A minibinder against 3-dehydroquinate dehydratase

The target, 3-dehydroquinate dehydratase from Francisella tularensis subsp. mediasiatica: MDVLVINGPNLNLLGTRQPRFYGHKTLADINNDLLKIAKENNINIDFYQSNHEGQIIDKIQQTAAKIIIINPAAFTHTSVAIRDAFLAINKPFIEIHLSNIYNREEFRTKSFLSDIAYGCIFGFGPNGYTLALIEAINYINMKGE

The starting binder, 63 residues long: MRFLVEGRILEDGTYQFAIRPLDLTPKTSERYKKIKEELKNKKFTKEELEKTHSEALKELHKQ

Predicted complex (target, then binder):
Amino acid sequence: MDVLVINGPNLNLLGTRQPRFYGHKTLADINNDLLKIAKENNINIDFYQSNHEGQIIDKIQQTAAKIIIINPAAFTHTSVAIRDAFLAINKPFIEIHLSNIYNREEFRTKSFLSDIAYGCIFGFGPNGYTLALIEAINYINMKGE
Amino acid sequence: MRFLVEGRILEDGTYQFAIRPLDLTPKTSERYKKIKEELKNKKFTKEELEKTHSEALKELHKQ
Repeated sequence: MDVLVINGPNLNLLGTRQPRFYGHKTLADINNDLLKIAKENNINIDFYQSNHEGQIIDKIQQTAAKIIIINPAAFTHTSVAIRDAFLAINKPFIEIHLSNIYNREEFRTKSFLSDIAYGCIFGFGPNGYTLALIEAINYINMKGE
Repeated sequence: MRFLVEGRILEDGTYQFAIRPLDLTPKTSERYKKIKEELKNKKFTKEELEKTHSEALKELHKQ
């Protein structure tokens, strides 16, 4: 397993609920796009979505992935537990958000993950996932040399 | 090297973006200045964004 993509709470509703704010792409559509890119680059990729903080923590702890891409959704602003899970396993991860969280309300400018992330990508809508995967592949290729 | 990428989707569907390296060295700082100027005020299609973003980060990661 090379890359694990974790999607936090409510992201299972992407593209079907409030498409005016998040667009019409579903999580399945995004995952299919990422699978094509991973296949083209001979990268094994897995996907996980949960609304439950503890399940995300367990997934982070159990994964054999070399790098994690995470859209933590609302847990971005609340979860010391997810932060501590990443600190405990010492794997690189890329934090993503569909919108630019740093141009909005002050409570939306605080991430428990961004100061420890390998990279942060925000403000690109669903294409942020693609950018994160490209960088994850670059990371893996750089380490494999 | 750790990085932060800020994006903006414009009304016409194109993208603007900025890359900020978080672990600057003298070499990386020089490359960052060049890349920052190259990205300034430019608009990118989705395909251009993906290519330019990857190339810029690779340049910043050079030893």

The binder's first strand pairs with the target through backbone hydrogen bonds to Y118, C120 and F122. Nonpolar binder side chains gather around target F124, and the binder's second helix lies along target N127 to N138. All structures and outcomes here are computed predictions, unconfirmed by experiment. Replacements are always in the binder.

1. The variant with M to I at position 1 and F to A at position 17 shows essentially unchanged predicted binding and is not kept. Either residue at position 1 only grazes target Y118. On the second strand, alanine still meets target F124, suggesting that the binder's ring is dispensable.

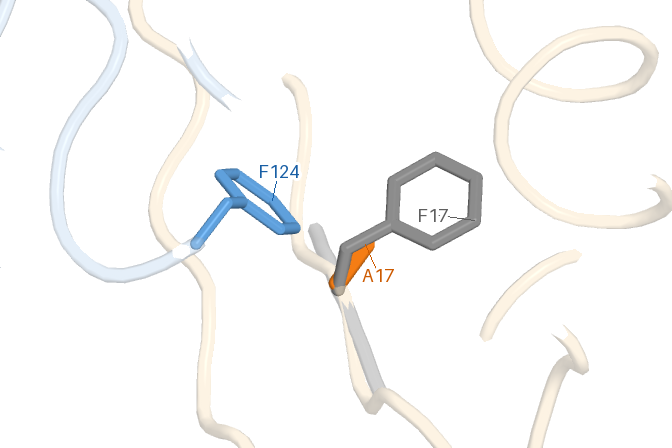
F to A at position 17 beside target F124, with the old side chain gray, the new one orange and the target blue. Each close-up shows one of several predicted models, with close polar atoms joined by dashes; the description keeps to bonds found in a majority of the models.

2. With G to Q at position 7 and H to Q at position 61, the modelled grip loosens sharply, and both are dropped. Binder G7 bonds to the backbone of target F122, while H61 brushes target Y118. The variant cannot be placed reliably, perhaps because a side chain at position 7 crowds the strand pairing.

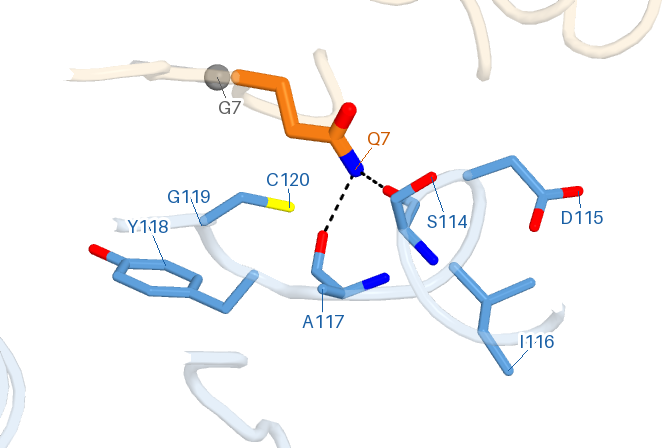
G to Q at position 7, with the old binder overlaid on the new pose near target S114 to C120.

3. Predicted affinity after V to M at position 5 and G to N at position 7 is greatly reduced, so the starting design stands. The original residues pair with the backbone of target C120 and F122, and the variant finds no dependable position. Added bulk at either site may obstruct that pairing.

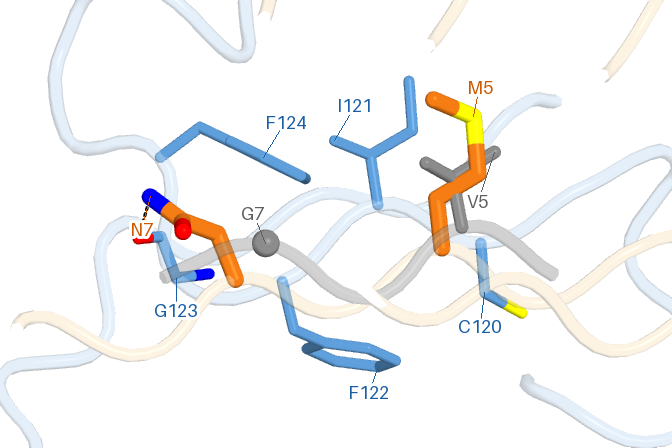
V to M at position 5 and G to N at position 7, beside target C120 to F124.

4. Against the target, the form with H to N at position 53 is predicted to perform far better and becomes the best design so far. Histidine presses from the second helix against target L131 and E135, which asparagine scarcely reaches. The smaller side chain may relieve an awkward fit between the helices.

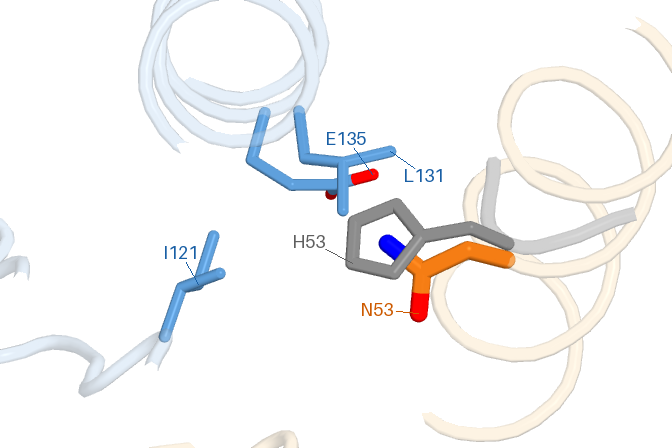
H to N at position 53, with target I121, L131 and E135.

5. The variant with I to F at position 9 shows much poorer predicted binding and is discarded. Isoleucine rests against target F124 from the first strand; with phenylalanine, the binder's placement becomes uncertain. The space probably cannot accommodate a large, rigid ring.

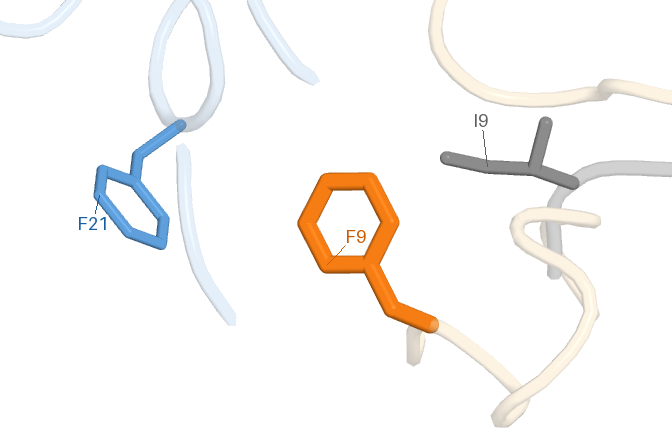
I to F at position 9, with the old binder overlaid on the new pose near target F21.

6. With E to K at position 50, the computed grip neither tightens nor loosens appreciably, and glutamate stays. Both side chains lie against target T130, L131 and I134, so this uncharged patch appears indifferent to the sign of the charge.

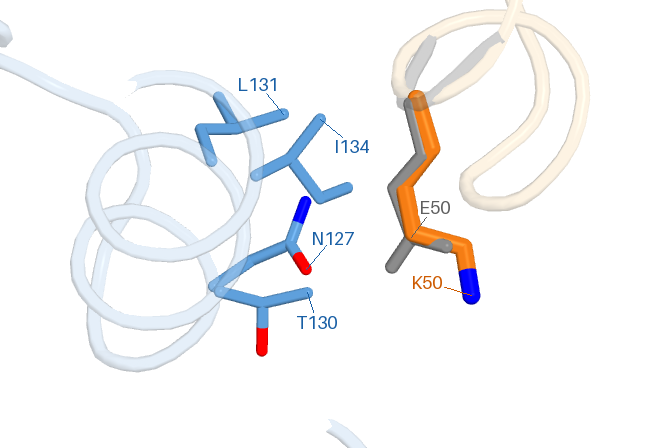
E to K at position 50, with target N127, T130, L131 and I134.

7. Expected affinity after E to Q at position 6, K to L at position 46 and E to I at position 50 is slightly improved, and all three are kept. Leucine preserves contact with target N127 while removing a positive charge near target K25, possibly easing repulsion. Binder Q6 remains peripheral, I50 touches the target helix more lightly than glutamate does, and binder Y15 gains a hydrogen bond to target N127. No single replacement can be credited.

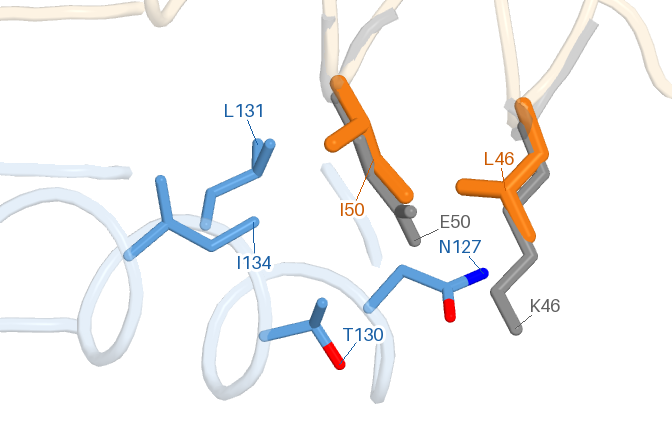
E to I at position 50 and K to L at position 46, with target N127, T130, L131 and I134.

8. The form with Y to W at position 32 and N to G at position 41 is predicted to perform slightly better than the best design so far, and replaces it. Neither position, in the first helix and a loop respectively, holds a lasting contact with the target before or after. The contacts leave this gain unexplained.

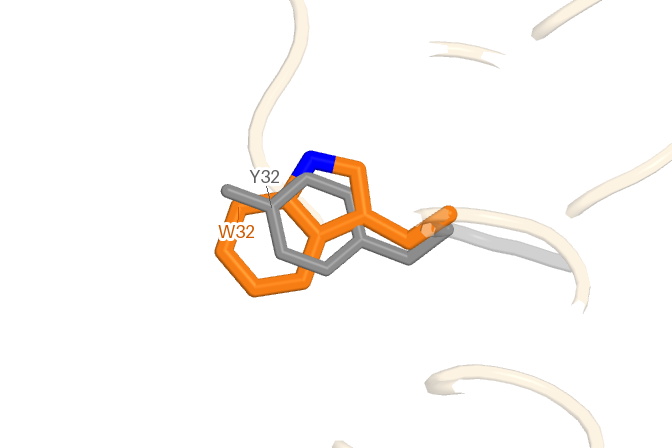
Y to W at position 32, with no target residue near enough to draw.

9. The variant with R to T at position 8 shows about the same computed binding, so arginine remains. Both residues skim target G123 from the first strand, and threonine also skims N100. New contacts elsewhere with target N100 and Y102 may offset packing lost at target T130 and Y118.

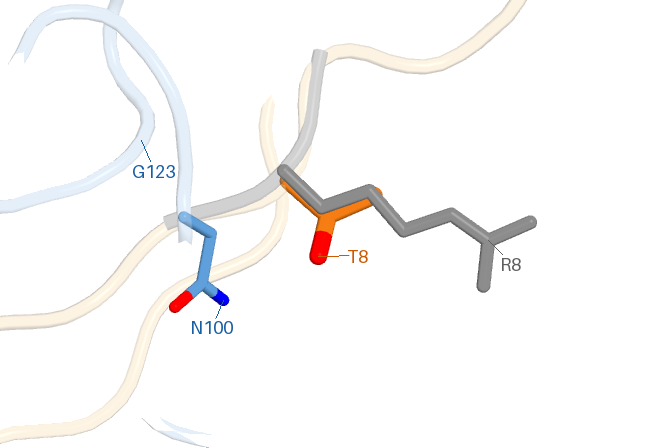
R to T at position 8, with target N100 and G123.

10. With Q to L at position 6, Y to M at position 15 and N to A at position 53, the predicted grip loosens greatly, and none is kept. Leucine settles against target F122, and alanine, like asparagine, makes only slight contact. Methionine gives up tyrosine's packing on target F124 and hydrogen bond to target N127, a plausible cause that this round does not isolate.

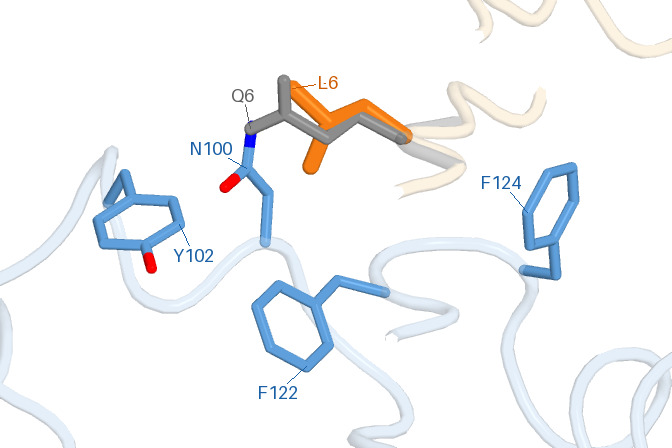
Q to L at position 6, with target N100, Y102, F122 and F124.

11. Modelled affinity after T to I at position 28 and H to Q at position 61 is slightly improved, and both carry forward. Position 28, in the first helix, stays out of steady contact. Glutamine retains histidine's hydrogen bond to target Y118 but not its packing against Y118 and M142, so the contacts offer no clear reason for the gain.

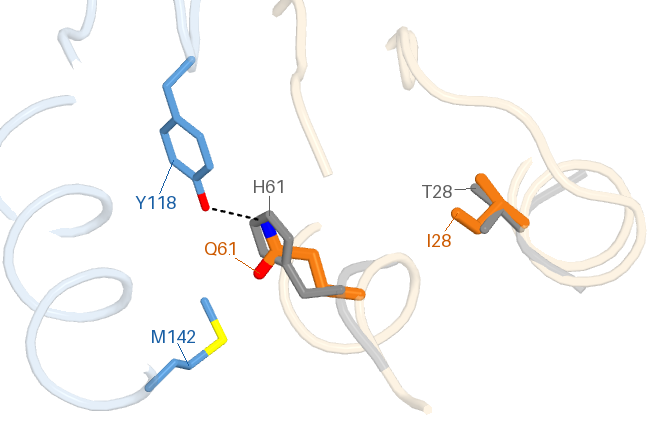
H to Q at position 61 and T to I at position 28, with target Y118 and M142.

12. The form with Q to V at position 6 and R to L at position 8 is predicted to perform far worse than the best design so far, and is set aside. Valine trades glancing contacts for packing on target Y102, while position 8 remains marginal. Hydrogen bonds from binder S54 to target N138 and binder Q61 to target Y118 disappear, suggesting that the strand replacements shift the second helix.

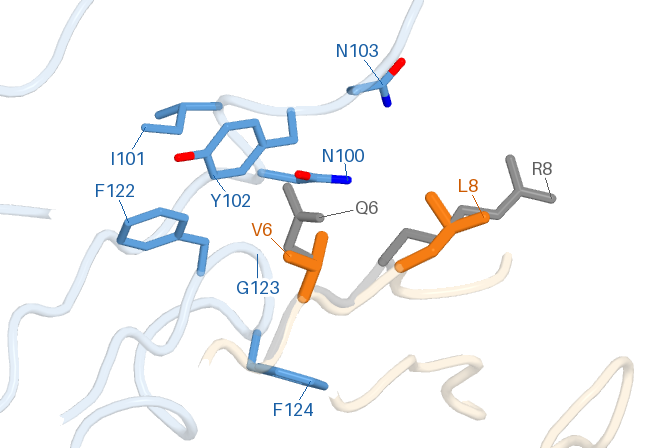
Q to V at position 6 and R to L at position 8, with target N100 to N103 and F122 to F124.

13. The variant with L to A at position 46 and Q to K at position 61 shows little change in predicted binding and is not adopted. Alanine largely loses contact with target N127. Lysine keeps the bond to target Y118, forms a salt bridge with E135 and leans on M142. Lost hydrogen bonds to target D115 and N138 may help cancel these gains.

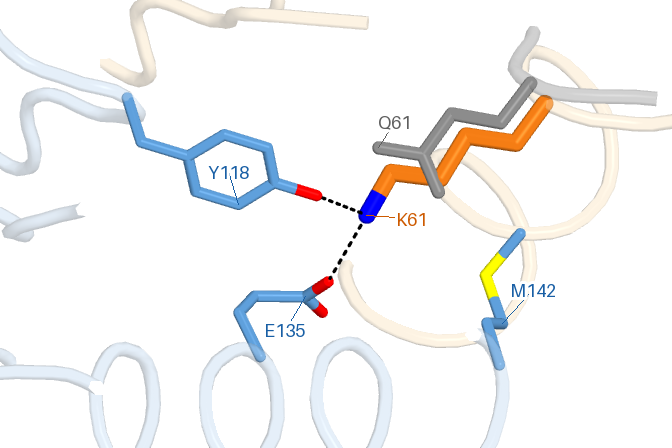
Q to K at position 61, with target Y118, E135 and M142.

14. With R to M at position 2, V to Y at position 5 and L to Y at position 46, the expected grip loosens sharply, and all are rejected. Beforehand, binder R2 bonds to the backbone of target D115, V5 sits against target F124, and L46 meets target N127. No trustworthy arrangement emerges afterward. Crowding at position 5 would agree with round 3, though neither round isolates it.

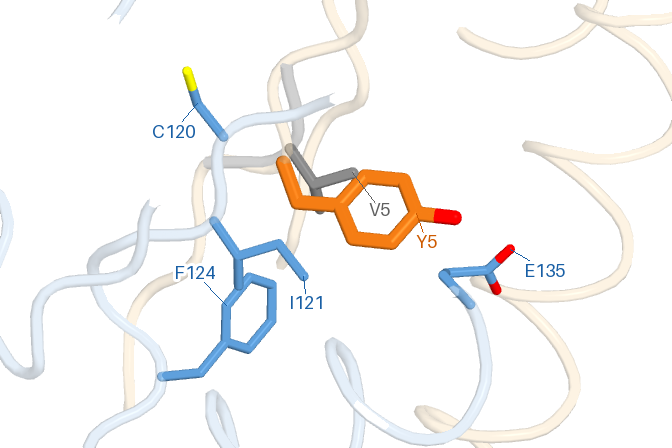
V to Y at position 5, with target C120, I121, F124 and E135.

The best design overall comes from round 11, includes the replacements of rounds 4, 7 and 8, and is predicted to bind far better than the start, with a confidently modelled interface: MRFLVQGRILEDGTYQFAIRPLDLTPKISERWKKIKEELKGKKFTLEELIKTNSEALKELQKQ

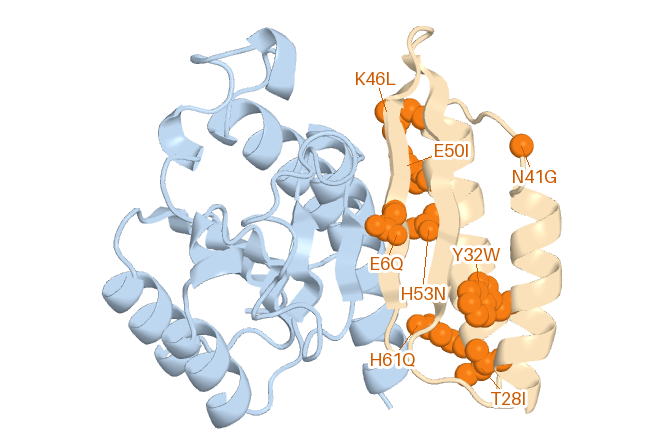
The final complex, with the target pale blue, the binder pale orange and side chains that differ from the start as orange spheres.

The predictions favor a binder strand whose F3, V5 and G7 pair with the backbone of target Y118, C120 and F122, with binder R2 reaching target D115. Around target F124 they favor nonpolar surface from binder V5, I9, Y15 and L49, with the tyrosine also bonding to target N127. On the binder's second helix, they favor asparagine over histidine at position 53, the only large gain, and retain hydrogen-bonding side chains at positions 54 and 61. Positions 17 and 50 appear tolerant. The predictions disfavor phenylalanine at position 9 and, on the evidence of combined replacements only, added bulk at positions 5 and 7, loss of Y15, and nonpolar side chains at position 6.